Q: The target is 6-carboxy-5,6,7,8-tetrahydropterin synthase: MIYITRKASFNAAHKLSRPDWTEAQNTEVYGKCANPNWHGHNYQLYVTVKGEINPETGFLVDLKWLKDITNTYVVDKIDHKNLNLDVDFMKGKLASTENLAIAIWEELVNLIAESGAQLHSIKIYETENNFVEYFGQ

The starting nanobody, numbered sequentially, is: QVQLQESGGGLVQPGGSLRLSCAASGSISSIYAMGWYRQVPGKERELVATISFNGNTNFADSARGRFTISRGNAKNTVYLQMNNLKPEDTAVYYCWSTGAYDPKDKTWGQGTQVTVSS

A: All structures and binding effects here come from computation rather than measurement.

Q: The first trial is F53Y/D102E/K106F. Binder F53 rests against target D62, D102 hydrogen-bonds to target Y73, and K106 forms a salt bridge with target E114. Do these edits reduce predicted affinity?

A: Yes, it seems to fall sharply, and no reliable pose emerges. Phenylalanine cannot keep the salt bridge, a plausible cost, though any of the edits could be responsible. The start remains the working design.

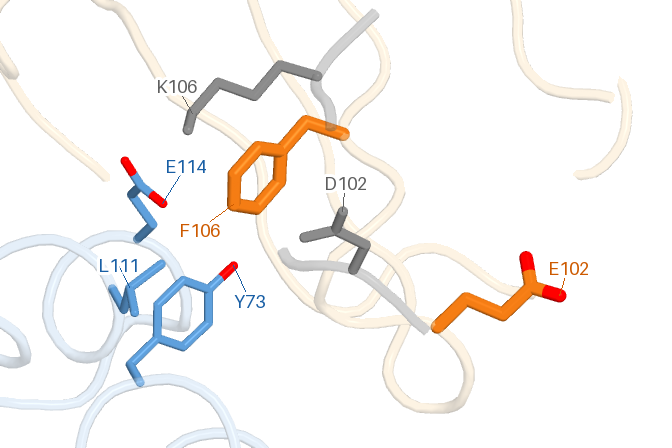
K106F and D102E near target Y73 and E114, with old side chains gray, new ones orange and target residues blue. These views use one predicted model apiece and draw its polar contacts as dashes; the text goes by what most predictions agree on, which may be fewer bonds.

Q: Binder N54 hydrogen-bonds through its backbone to the target's own N54, which binder G55 grazes. Binder K104 lies against target Y73 and L111. True or false: N54D/G55L/K104T would favor predicted binding.

A: False; it would strongly disfavor it, leaving the pose uncertain. Aspartate may be repelled by target D62, or leucine may crowd the loop. The edits are dropped.

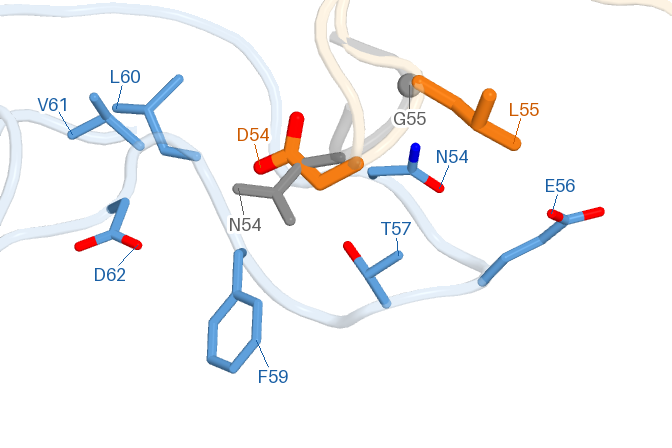
N54D and G55L near target N54, T57 and D62.

Q: D102L replaces the aspartate that hydrogen-bonds to target Y73. Is this variant predicted to be a poorer binder than the working design?

A: No, an equivalent one, and it is not kept. Leucine only brushes target T72 and Y73. Binder N56 loses backbone bonds to the target and Y32 loses contact with target D62, while binder A100 gains a backbone bond to target W65. The aspartate's bond appears dispensable.

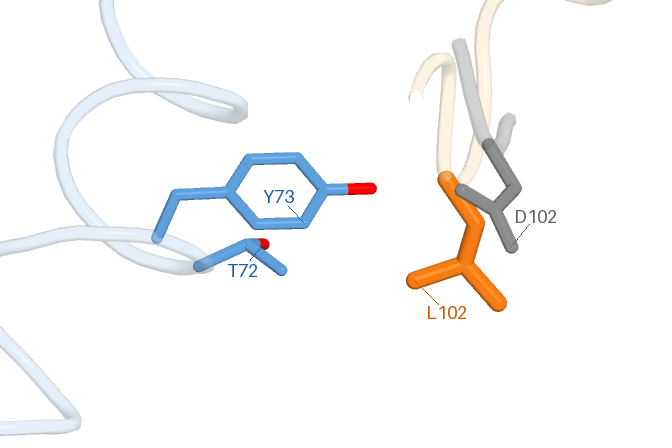
D102L beside target T72 and Y73.

Q: N54G removes the side chain of the CDR2 residue whose backbone bonds to target N54. Does it reduce predicted affinity?

A: Yes, affinity seems to decrease, and the binder's placement becomes unclear. Glycine can still make backbone bonds, so added flexibility or lost bulk is the likelier cost. The working design stands.

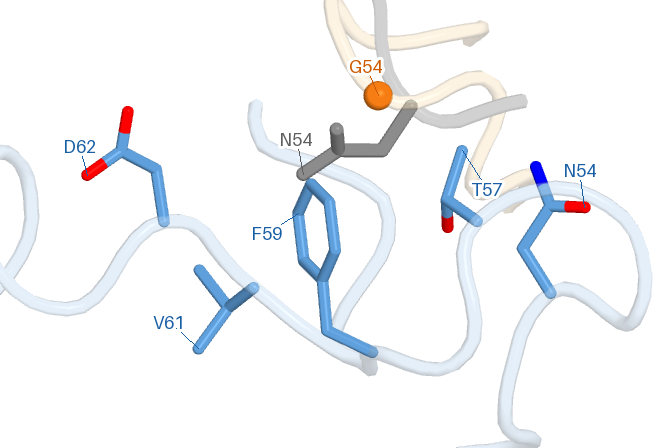
N54G near target N54, F59 and D62.

Q: Binder Y32 contacts target D62, W65 and S115. T50 touches target E114 and bonds to its backbone, while N56 bonds to the backbone of target E52 and F59 and touches L60. True or false: Y32V/T50H/N56Q would favor predicted binding.

A: False; it would heavily disfavor it, with no dependable pose, so it is discarded. Valine removes a broad ring, while histidine and glutamine may be too long for those backbone bonds. Their effects cannot be separated.

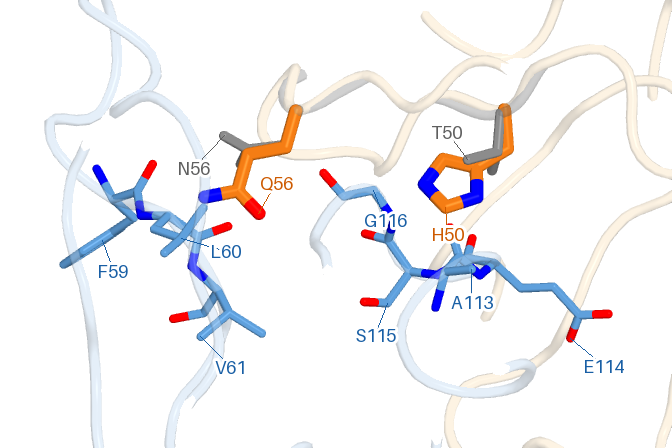
N56Q and T50H near target F59, L60 and E114, with the variant laid onto the earlier design's pose.

Q: N54F puts an aromatic ring on the binder residue that backbone-bonds to target N54. Is this a poorer binder in the predictions?

A: No, a better one, and it becomes the working design. F54 keeps that bond, adds a backbone bond to target T57, and settles against target F59 and D62, though binder K104 leaves target L111. Covering this partly hydrophobic loop probably explains the gain, consistent with glycine's poorer result.

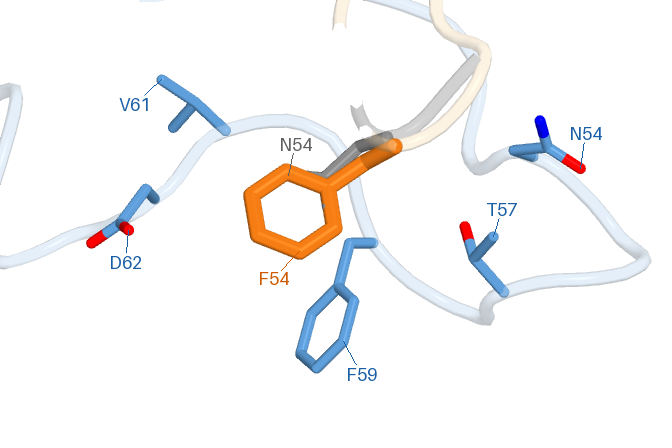
N54F beside target N54, T57, F59 and D62.

Q: In CDR3, binder A100 just grazes target W65. Does A100R reduce predicted affinity?

A: No, affinity seems steady, so the edit is not adopted. Arginine forms a salt bridge with target D62, but binder G55 loses its backbone bond to target N54. These may cancel, or the bridge may gain little over contact with water.

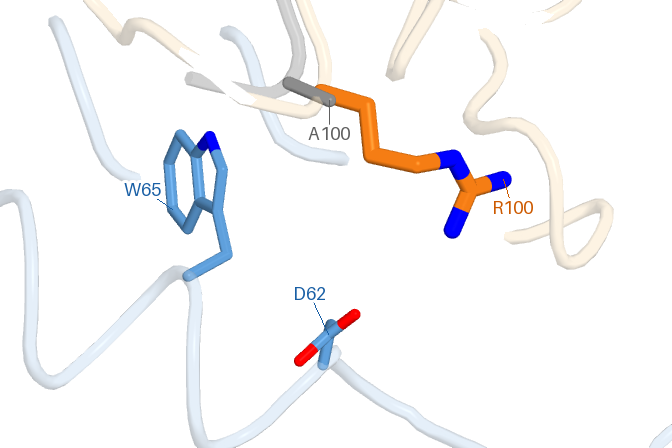
A100R near target D62 and W65.

Q: Binder T50 bonds to the backbone of target E114. G55 uses its backbone to bond to target N54, as K104 does to target Y73, which it also lies against. True or false: T50R/G55R/K104R would favor predicted binding.

A: False; it would greatly disfavor it, and no pose is trustworthy. Despite acidic target residues nearby, arginine may be too bulky to replace threonine or glycine. The edits are set aside.

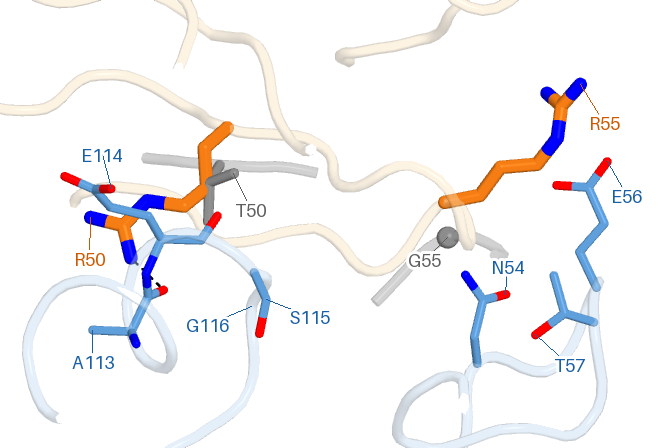
T50R and G55R near target N54 and E114.

Q: The binder's T57, in CDR2, makes only glancing contact with target G116. Is T57P predicted to be a poorer binder?

A: Yes, a poorer binder, and it is dropped. Proline still skims target G116, and binder F54 even gains contact with target V61, so the contacts do not explain the loss. Proline might strain the backbone between binder N56 and N58, which both bond to the target.

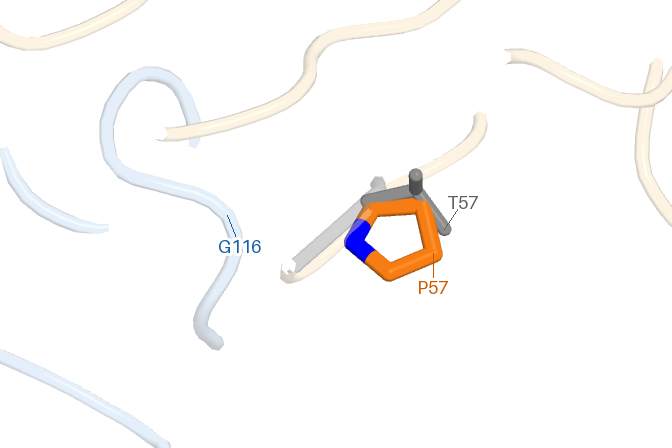
T57P beside target G116.

Q: Binder Y32 now bonds to the backbone of target D62, besides touching D62, W65 and S115. P103 sits against target W65, I69 and Y73, and K104 touches and backbone-bonds to Y73. Does Y32F/P103S/K104Y reduce predicted affinity?

A: Yes, it seems to drop steeply, without a credible pose. Losing tyrosine's hydroxyl or proline's rigid, nonpolar ring could each hurt, but this trial cannot assign blame. The N54F variant remains the working design.

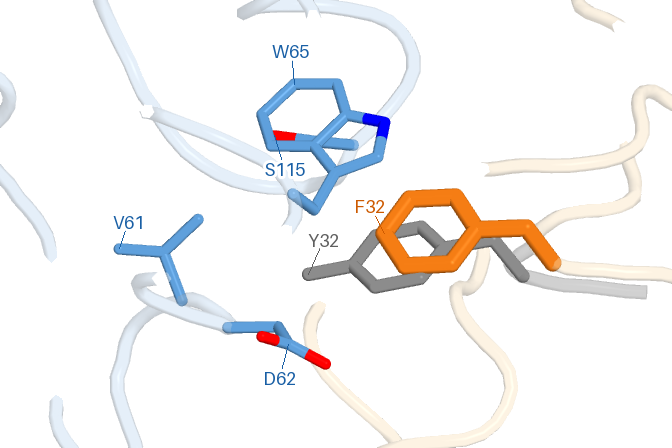
Y32F near target D62, W65 and S115.

Q: Binder F54 backbone-bonds to target N54 and T57 and covers F59 and D62. A100 grazes target W65, and K106 pairs with target E114. True or false: F54L/A100R/K106R would favor predicted binding.

A: True, by a large margin, and this becomes the working design. L54 loses the bond to target N54, keeps the other contacts and adds V61. R106 retains the salt bridge, while R100 only skims W65. Binder Y37 and F53 gain packing against target E114 and D62 respectively. Binder P103 gains target D68, though it and K104 stop nestling against Y73.

A100R alone was neutral, which hints that leucine's fit or arginine's broader bonding group at 106 matters more, but neither edit is isolated.

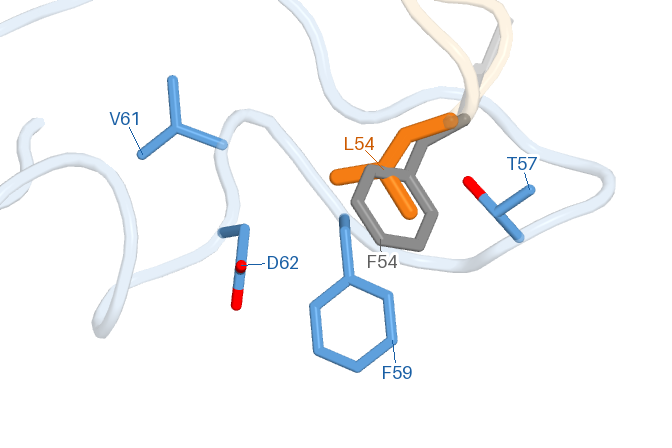
F54L beside target T57, F59, V61 and D62.

Q: Binder L54 covers target F59, V61 and D62 and backbone-bonds to T57. N56 bonds to the backbone of target E52 and F59 and touches L60 and G116, and framework W96 rests on target E114. Is L54H/N56E/W96K predicted to be a poorer binder?

A: Yes, far poorer, with no settled pose, so it is discarded. Histidine is more polar than leucine, glutamate cannot donate asparagine's hydrogen bonds, and lysine lacks tryptophan's flat face. Any of these might contribute.

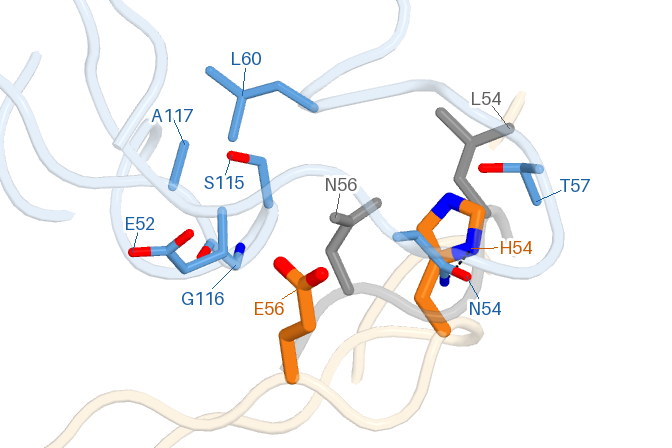
N56E and L54H near target E52, T57 and L60.

Q: Binder F53 touches target D62, N56 bonds to the backbone of target E52 and F59, and Y101 brushes target D68. Does F53L/N56T/Y101L reduce predicted affinity?

A: Yes, it seems to fall a long way, and the working design stays. Neither leucine holds a steady contact. T56 still touches target L60 and G116 but trades asparagine's bonds for one to the L60 backbone. Binder P103 shifts from target D68 and T72 toward W65 and Y73, losing its backbone bond to Y73, while binder D102 gains a bond there. The smaller side chains may jointly loosen the fit.

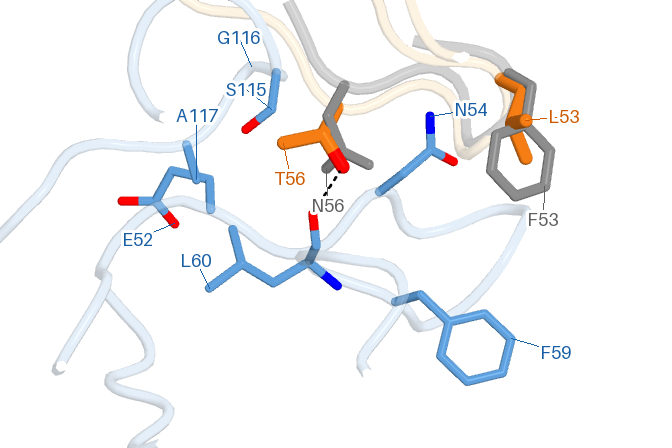
N56T and F53L near target E52, F59 and L60.

Q: Y32G removes the CDR1 side chain that touches target D62, W65 and S115 and bonds to the D62 backbone. True or false: it would favor predicted binding.

A: False; it would strongly disfavor it, and the pose becomes doubtful. As a lone edit, this suggests the tyrosine is an anchor, so it stays.

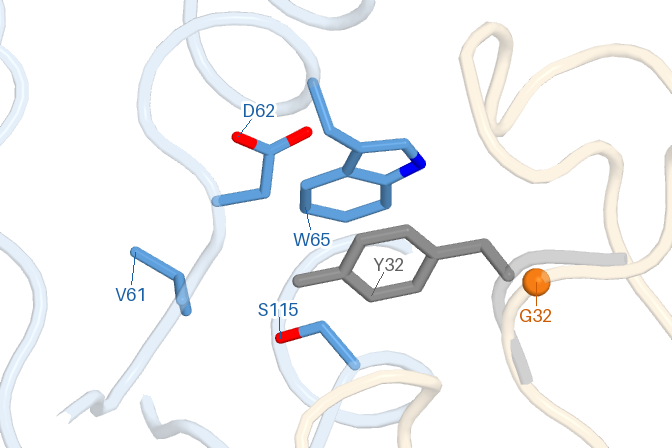
Y32G near target D62, W65 and S115, with the variant laid onto the earlier design's pose.

Q: Y32F keeps the ring against those same target residues but removes the hydroxyl. Is this variant predicted to be a poorer binder?

A: Yes, much poorer, and it is not kept. F32 still touches target W65 and S115 but loses both the bond and the contact with D62. Binder Y37, F53 and P103 also lose packing. New links from binder L54, N58 and R100 to target N54, Q118 and D62, respectively, do not compensate. The hydroxyl probably helps hold the whole interface in register.

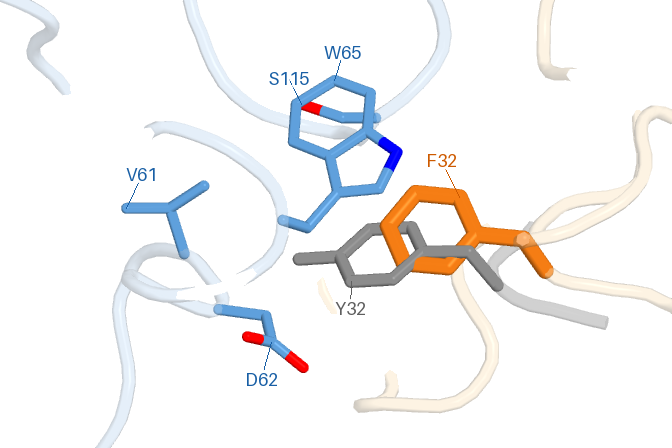
Y32F beside target D62, W65 and S115.

Q: Binder T50 bonds to the backbone of target E114, and N58 to that of A113 and A117 while touching G116. P103 lies along target D68, I69 and T72 and backbone-bonds to Y73. Does T50N/N58L/P103E reduce predicted affinity?

A: Yes, it seems to plunge, leaving no reliable pose. Leucine's side chain cannot hydrogen-bond, and glutamate may be repelled by target D68, though neither is tested alone. The edits are dropped.

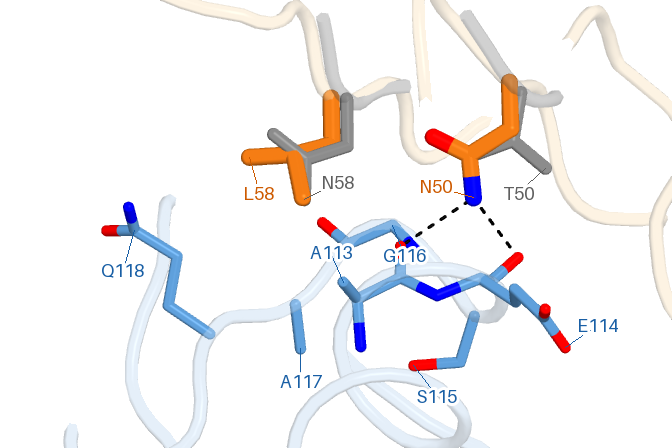
N58L and T50N near target A113, E114, G116 and A117.

Q: Binder S52, in CDR2, lightly touches target S115. True or false: S52Y would favor predicted binding.

A: False; it would greatly disfavor it, and the binder cannot be placed with confidence. There is probably no room for a ring here, so serine stays.

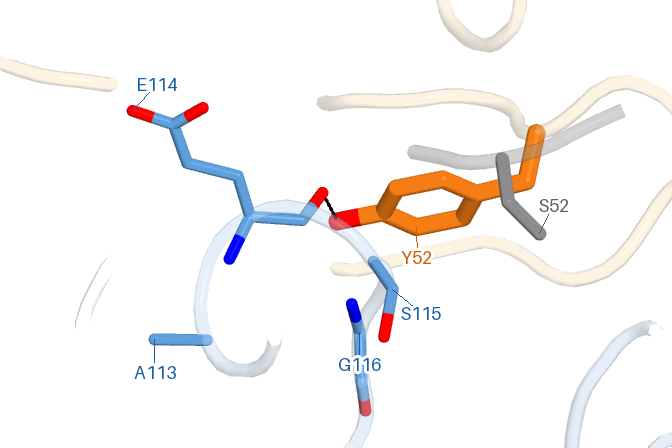
S52Y near target E114, S115 and G116.

Q: Which design is best overall?

A: The one carrying N54L/A100R/K106R relative to the start. It is predicted to bind far better, with moderate confidence in its interface: QVQLQESGGGLVQPGGSLRLSCAASGSISSIYAMGWYRQVPGKERELVATISFLGNTNFADSARGRFTISRGNAKNTVYLQMNNLKPEDTAVYYCWSTGRYDPKDRTWGQGTQVTVSS

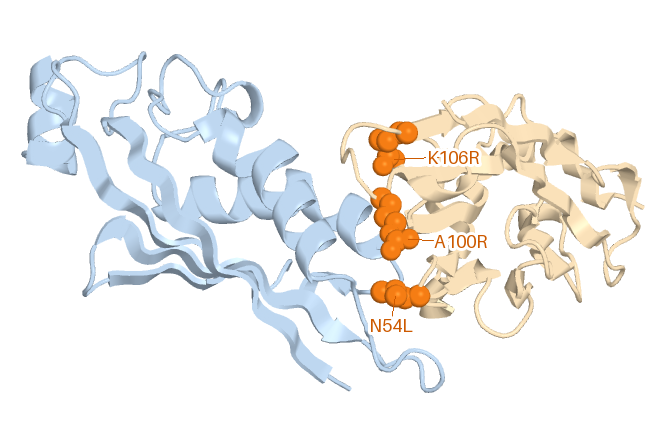
The final complex, with the target pale blue, the binder pale orange and side chains differing from the start as orange spheres.

Q: What does this target want from a binder?

A: The predictions favor tyrosine at binder position 32, with its ring against target W65 and its hydroxyl available to the D62 backbone. They also favor a hydrophobic side chain at 54, leucine or phenylalanine, over the target's loop from F59 to D62.

Less directly, they support binder Y37, T50, W96 and a positive residue at 106 around target E114, asparagines at 56 and 58 bonding to target backbone, and P103 against the helix around target I69. These positions were changed only in groups or, for Y37, never. Binder positions 100 and 102 appear more tolerant.

The predictions disfavor glycine or phenylalanine at 32, glycine at 54, a bulky ring at 52 and proline at 57, and every combination that enlarged T50 or G55 fared badly.